A nanobody against ribosomal protein bS20

The target is bS20, a protein of the small subunit of the bacterial ribosome. The site is a strongly basic surface formed by helices and a short loop.

Target sequence: MANIKSSEKDIRRSEKRRRRNQAIKSQVRTYIRKFRQAAATTADQEEKVRLYRMAQKAIDKAVSKGVLKPNTGSRYKSRLAALL

Starting binder, a 124-residue nanobody: QVQLQESGGGLVQAGGSLRLSCAASEHIDDDTNLGWFRQAPGKEREFVAAIEGLVDYTYYADSVKGRFTISRDNAKRTQYLQMSSLKPEDTAVYYCAASDDLDFSVSPEAFDYWGQGTQVTVSS

Folding the sequences together gives this model.
């Protein structure tokens, strides 16, 4: 007899993981965009460093959760650091 | 689903220039990765140039560095490949490509959306 409850549980787990991964990706995009905008428009070095650290934190979380590959995270941080 | 359409290909003499355009059917986010690839007869599709959208960084194949420039105008949903100092070995079908994936690569497998291609022929 097929285990319908186990199959439905697997579907719900897969959907929850996808939604969490989308949220983590969105956070990465949000903080990188905020930092890049600040780097292009402000002379306030403290604000740029603050936003860079927030982008770094979002990138590191995404790598830790398996949403980004480690090499991608390292590349992003390096590219963004060049704008400080 | 995003559809891409190349234009600007044609016949040009060696040393000449061409500008390729690639229009998207709908809005493309600033974060979208953009690329140009080319394929000569009997050869595999090879990387030419790309923009890693989220960090706004450009990449070029060694064979085109200094001669080709990739750019974009997000308001027009268009990316461009400016080709200068063209050589007969640049003769190929040129394809534009796009990807929303955060994991960037210059490999064709990393791109989800492709145009139909435009022929560039460089004569001696």
């Amino acid at each position: 007899m097929a285990n319908i409850k186990s199959s439905e549980k697997d579907i719900r787990r897969s959907e929850k993981r996808r939604r969490r991964n989308q949220a983590i990706k969105s956070q990465v995009r949000t903080y990188i965009r905020k930092f890049r905008q600040a780097a292009a428009t402000t002379a306030d070095q403290e604000e740029k460093v603050r936003l860079y650290r927030m982008a770094q934190k979002a990138i590191d979380k995404a790598v830790s959760k398996g949403v980004l590959k480690p090499n991608t995270g390292s590349r992003y941080k390096s590219r963004l650091a060049a704008l400080l | 689903q995003v559809q891409l359409q190349e234009s600007g290909g044609g016949l040009v003499q060696a040393g000449g220039s061409l500008r390729l355009s690639c229009a998207a059917s709908e809005h493309i986010d600033d974060d979208t990765n953009l690329g140009w690839f080319r394929q000569a007869p009997g050869k595999e599709r090879e990387f030419v140039a790309a923009i890693e959208g989220l960090v706004d960084y450009t990449y070029y194949a060694d064979s085109v560095k200094g001669r080709f420039t990739i750019s974009r105008d997000n308001a027009k949903r268009t990316q461009y490949l400016q080709m200068s100092s063209l050589k007969p070995e640049d003769t190929a079908v040129y394809y534009c490509a796009a990807s929303d994936d955060l994991d960037f690569s210059v490999s064709p497998e990393a791109f989800d959306y492709w145009g139909q291609g435009t022929q560039v022929t460089v004569s001696s």

Numbering runs sequentially along each chain, not by an antibody scheme. All structures and outcomes here come from computation, not experiment.

At the start, the binder's CDR1 reaches target Arg29 and Arg33, CDR2 lies across Ile32, Arg36, Tyr76, Arg79 and Leu80, and CDR3 meets Lys25, Arg29 and the loop around Lys69. Each trial alters the parent, the best binder so far.

Following Y59N and D103P, predicted binding is greatly reduced. Binder Tyr59 only grazes target Arg75 and Arg79, whereas Asp103 in CDR3 hydrogen-bonds to Thr72 and the Lys69 backbone. Proline cannot make those bonds, but no reliable pose emerges and the swaps cannot be judged separately.

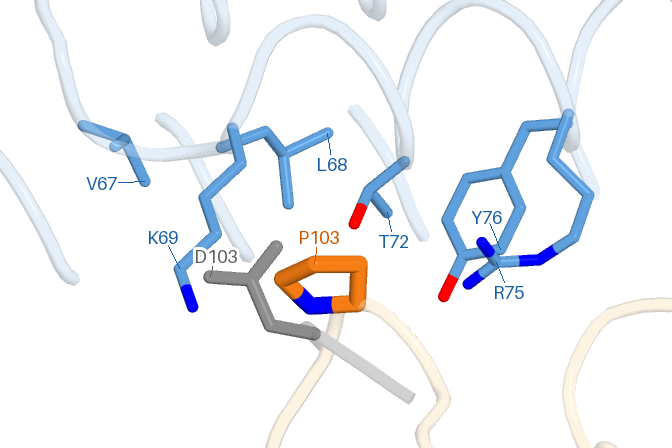
D103P laid onto the parent's pose near target Lys69 and Thr72, with the old side chain gray, the new one orange and target residues blue. These views use one predicted model apiece and draw its polar contacts as dashes; the discussion ignores those that don't recur across predictions.

With E52D and L54F present, the binder's hold is expected to loosen sharply. In CDR2, Glu52 forms a salt bridge with target Arg75, and Leu54 nestles against Arg29, Ile32 and Tyr76. Aspartate may fall short, or the ring may crowd its neighbours; the variant has no dependable placement to tell us.

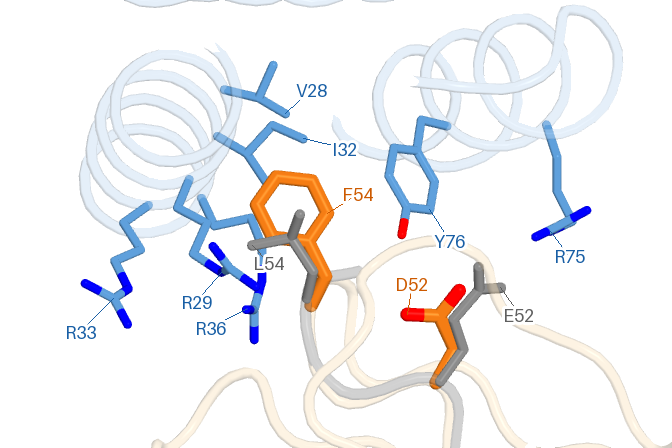
L54F and E52D laid onto the parent's pose among target Arg29, Ile32, Arg75 and Tyr76.

The binder is changed by Y59W, and the modelled result is impairment. The larger CDR2 ring now rests on target Arg75 and Arg79. However, binder Asp31 loses its salt bridge to Arg33, Val55 leaves Leu80, and Leu102 leaves Arg29. Extra bulk at this edge seems to disturb the fit elsewhere.

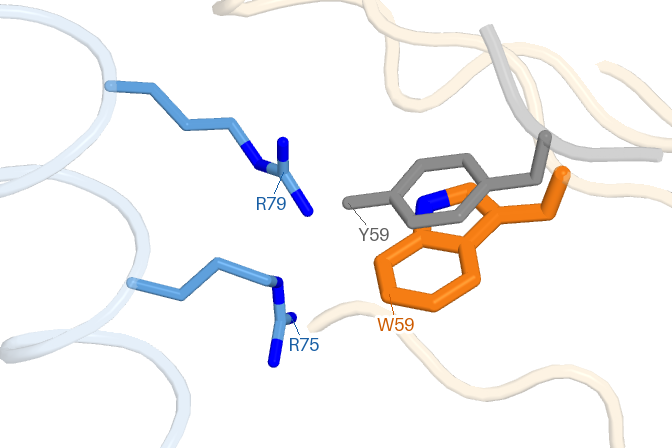
Y59W beside target Arg75 and Arg79.

The predicted affinity conferred by D103S trails the parent's by a long way. No convincing complex forms. Serine is polar but shorter than aspartate, and probably cannot replace its bonds to target Lys69 and Thr72.

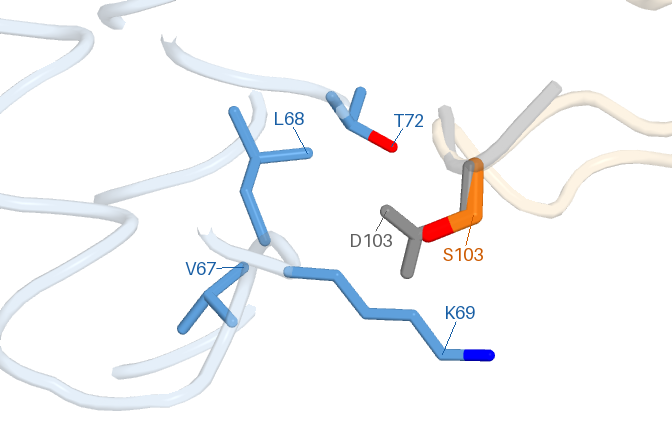
D103S near target Leu68, Lys69 and Thr72.

After Y57P and F104W, computed binding falls steeply. Binder Tyr57 in CDR2 lies against target Arg79, while Phe104 in CDR3 just brushes Thr72 and Arg75. Proline removes a ring and constrains the backbone, and tryptophan adds bulk. With the pose uncertain, either could be responsible.

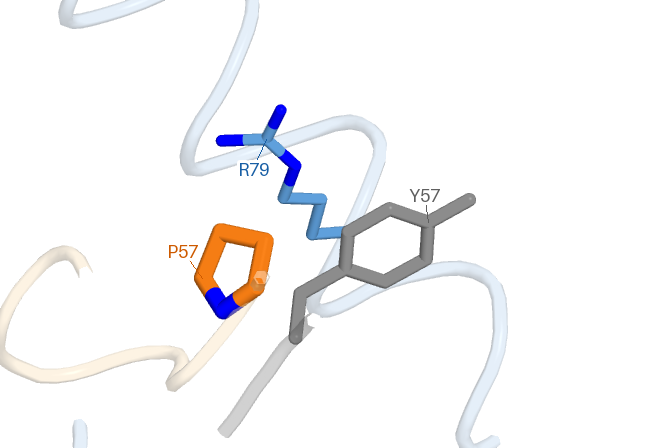
Y57P next to target Arg79.

Given Y57R, the modelled grip loosens greatly. The binder finds no settled position. An aromatic ring on target Arg79 has given way to a like charge, so repulsion is a plausible cause.

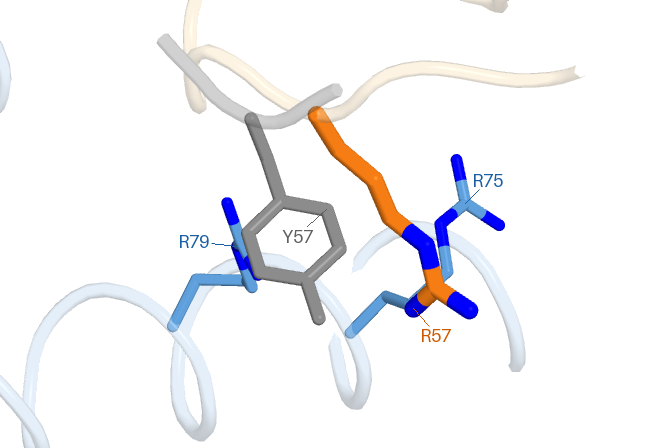
Y57R with target Arg75 and Arg79.

The binder takes E52N and D103N, and what follows is a predicted enhancement. Its Asn52 gives up the salt bridge to target Arg75 but hydrogen-bonds to Tyr76, still packing against it. Asn103 trades the Thr72 bond for one to the Val67 backbone, keeps the Lys69 backbone bond, and lies against Leu68 and Lys69. Binder Leu102 also reaches Val28.

An amide can donate hydrogen bonds as well as accept them, which may suit these partners better than a carboxylate, even on a basic target. Neither swap is isolated, and both pass into the new parent.

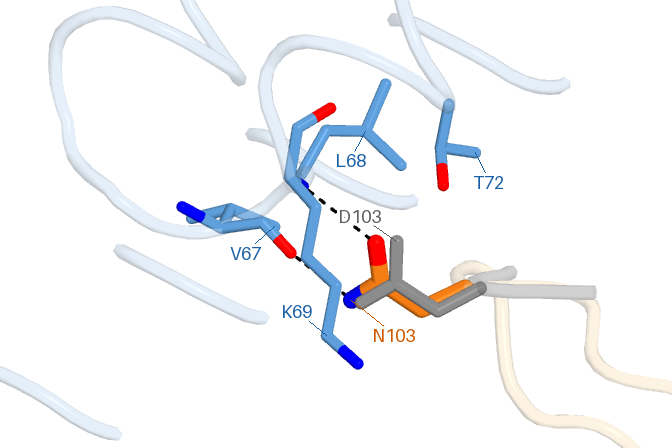
D103N beside target Val67, Leu68, Lys69 and Thr72.

With V55A and L102D, expected affinity lies far below the parent's. Binder Val55 touches target Tyr76, Arg79 and Leu80, and Leu102 sits among Lys25, Val28, Arg29 and Leu68. No trustworthy pose remains. Both swaps remove nonpolar surface, and aspartate would put a charge against hydrophobic neighbours.

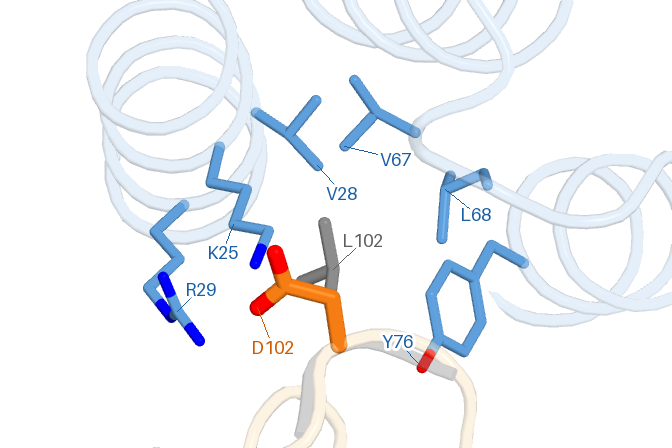
L102D laid onto the parent's pose among target Lys25, Val28, Arg29 and Leu68.

Following Y57E and L102Q, predicted binding drops heavily. Glutamate might have paired with target Arg79, but it removes the ring lying there, while glutamine brings a polar tip toward Val28 and Leu68. The variant cannot be placed reliably, and the cost cannot be divided between the swaps.

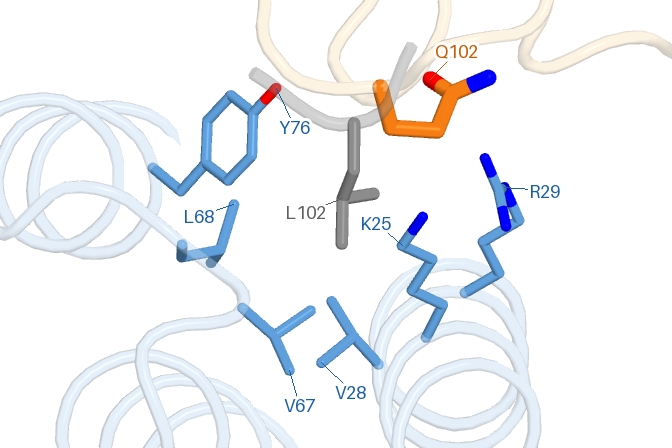
L102Q laid onto the parent's pose near target Val28, Arg29 and Leu68.

Provided Y57W is present, the hold is predicted to loosen. Tryptophan rests on target Arg79 as tyrosine did, and binder Asp31 gains packing against Arg29. These contacts do not explain the decline.

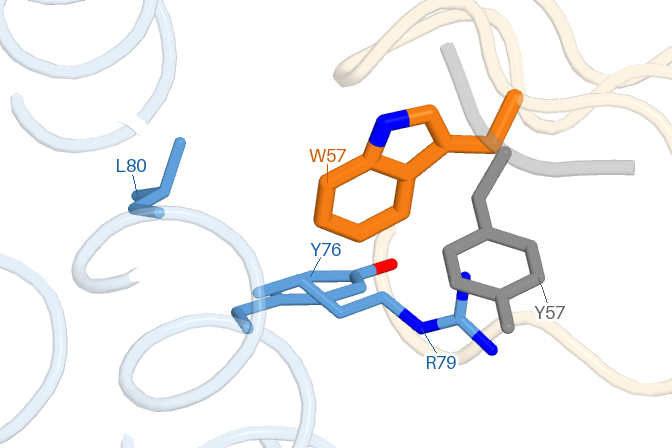
Y57W with target Tyr76, Arg79 and Leu80.

The swaps Y57H and L102F bring a computed impairment. Binder His57 keeps the packing on target Arg79 and adds a hydrogen bond. Phe102 keeps leucine's partners and reaches Val67, and Asp56 settles against Arg36. But binder Asp100 loses its backbone-mediated bond to Arg29. Perhaps the rigid ring shifts CDR3, although histidine may contribute too.

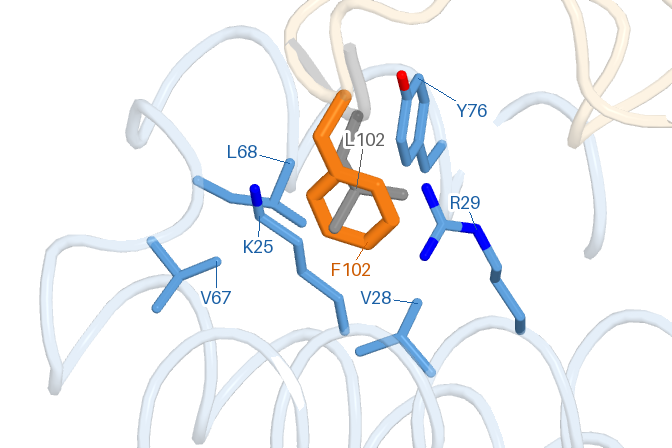
L102F among target Lys25, Val28, Arg29, Val67 and Leu68.

The modelled affinity with L102Y falls far short of the parent's. No credible pose is found. A stiff ring tipped with a hydroxyl probably fits poorly into the nonpolar space by target Val28 and Leu68.

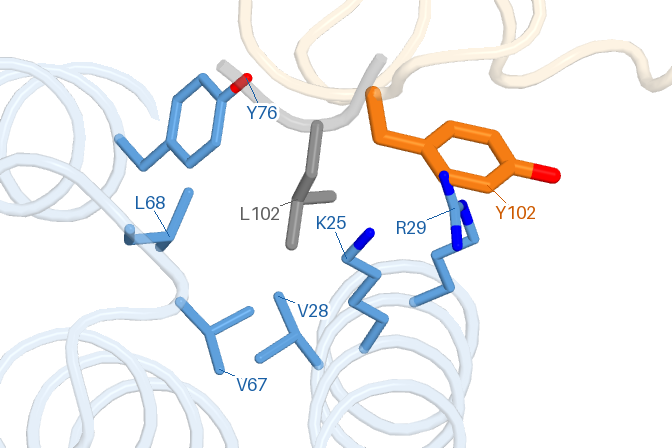
L102Y laid onto the parent's pose near target Val28, Val67 and Leu68.

After D31Y and N103K, predicted binding is much reduced. In this parent, binder Asp31 only skims target Arg29, while Asn103 bonds to the Val67 and Lys69 backbone. The pair removes an acid and adds a long base to face a basic surface. That may explain the lack of a defined pose, without singling out either swap.

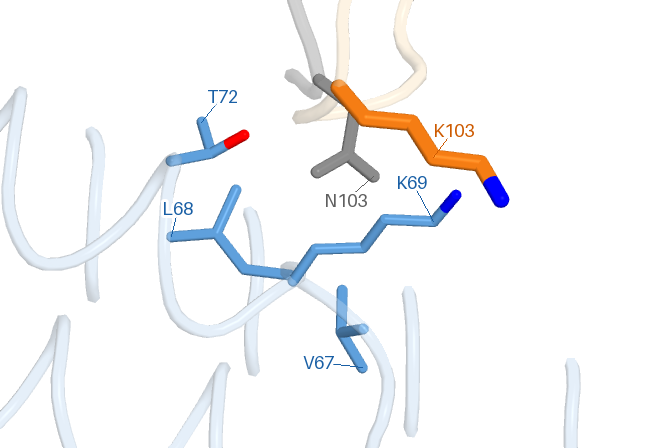
N103K beside target Val67, Leu68 and Lys69.

With L102M in place, the binder's hold is expected to tighten. Methionine keeps leucine's contacts with target Lys25, Val28, Arg29 and Leu68, along with the backbone-mediated bond to Tyr76, and binder Asp31 now packs against Arg29. Since the partners at 102 are unchanged, a better fit from a flexible, unbranched chain is only an inference. This variant becomes the parent.

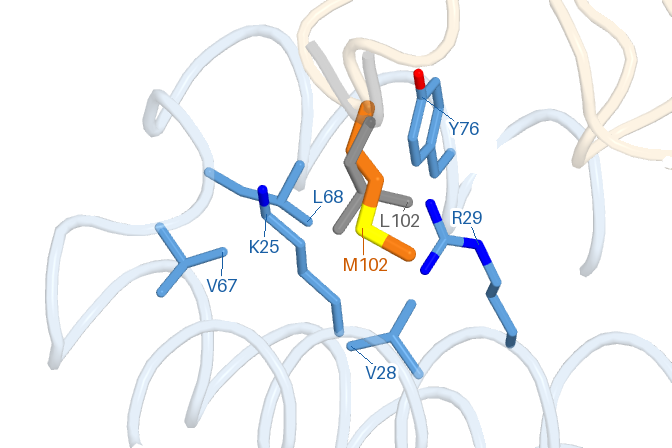
L102M among target Lys25, Val28, Arg29, Leu68 and Tyr76.

The binder is changed by Y57R and M102L, with severe impairment predicted. Leucine retains methionine's partners, but Arg57 hardly meets target Arg79. Binder Val55 and Asp56 gain backbone-mediated bonds to Arg79, and binder Asp29 pairs with Arg33, yet Asn52 loses its packing on Tyr76 and Val55 leaves Leu80. Each swap agrees with an earlier comparison: arginine at 57 was costly alone, and leucine trailed methionine.

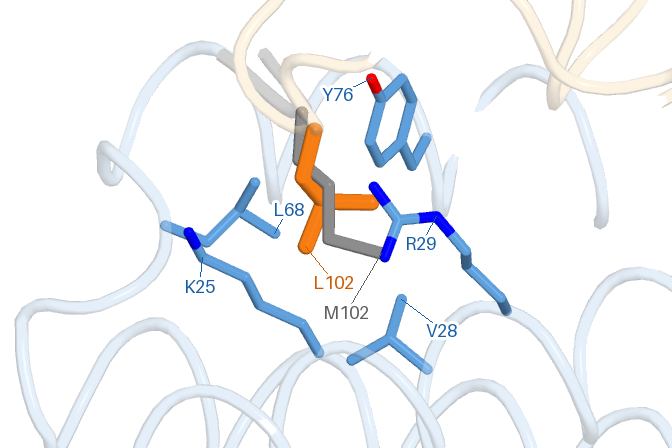
M102L with target Lys25, Val28, Arg29 and Leu68.

The computed affinity conferred by L54M and V55N is far below the parent's. Binder Leu54 and Val55 together cover target Ile32, Tyr76 and Leu80. Methionine changes the shape of that cover and asparagine makes it polar. Either might account for the absence of a reliable complex.

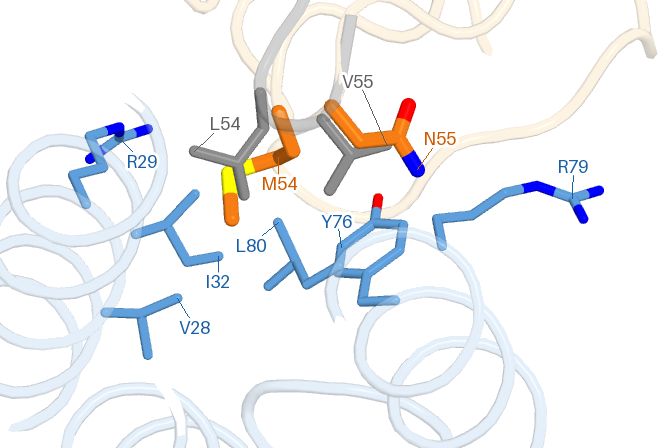
L54M and V55N laid onto the parent's pose near target Ile32, Tyr76, Arg79 and Leu80.

Following M102S, predicted binding is greatly reduced. The pose becomes uncertain, presumably because a small polar serine cannot fill the space between target Val28, Leu68 and the stems of Lys25 and Arg29.

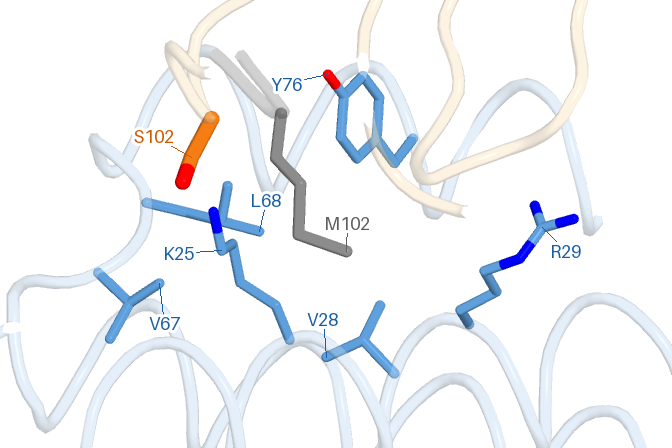
M102S near target Lys25, Val28, Arg29 and Leu68.

The best design overall carries E52N, D103N and L102M. It is predicted to bind far better than the start, with moderate confidence in the modelled interface.

Final sequence: QVQLQESGGGLVQAGGSLRLSCAASEHIDDDTNLGWFRQAPGKEREFVAAINGLVDYTYYADSVKGRFTISRDNAKRTQYLQMSSLKPEDTAVYYCAASDDMNFSVSPEAFDYWGQGTQVTVSS

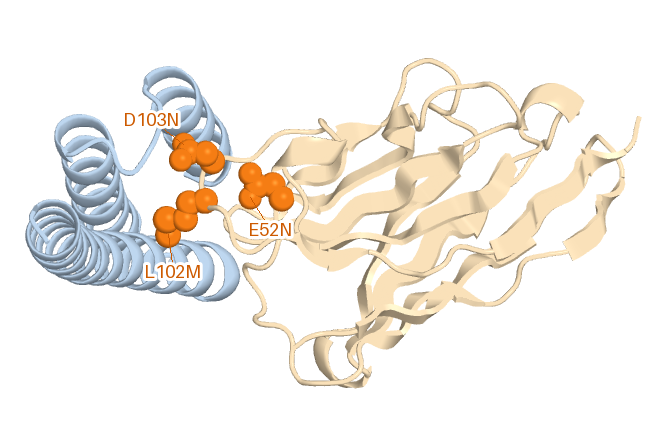
The final complex, target pale blue and binder pale orange, with the side chains changed from the start as orange spheres.

On this target, the predictions favor a flexible, nonpolar side chain at binder position 102, with methionine ahead of leucine, against target Val28 and Leu68. They favor asparagines at 52 and 103, tested as a pair, bonding to target Tyr76 and the Val67 and Lys69 backbone. They also favor keeping binder Leu54 and Val55 over the Ile32, Tyr76 and Leu80 patch, though these were only changed in pairs, and Tyr57 on Arg79. Binder Asp31 and Asp56 supply salt bridges to target Arg29, Arg33 and Arg36.

The predictions argue against arginine at binder position 57, tryptophan at 57 or 59, serine at 102 or 103, and tyrosine at 102. Basic as the surface is, they reward close nonpolar fit and well-placed hydrogen bonds more than simply having many acidic residues.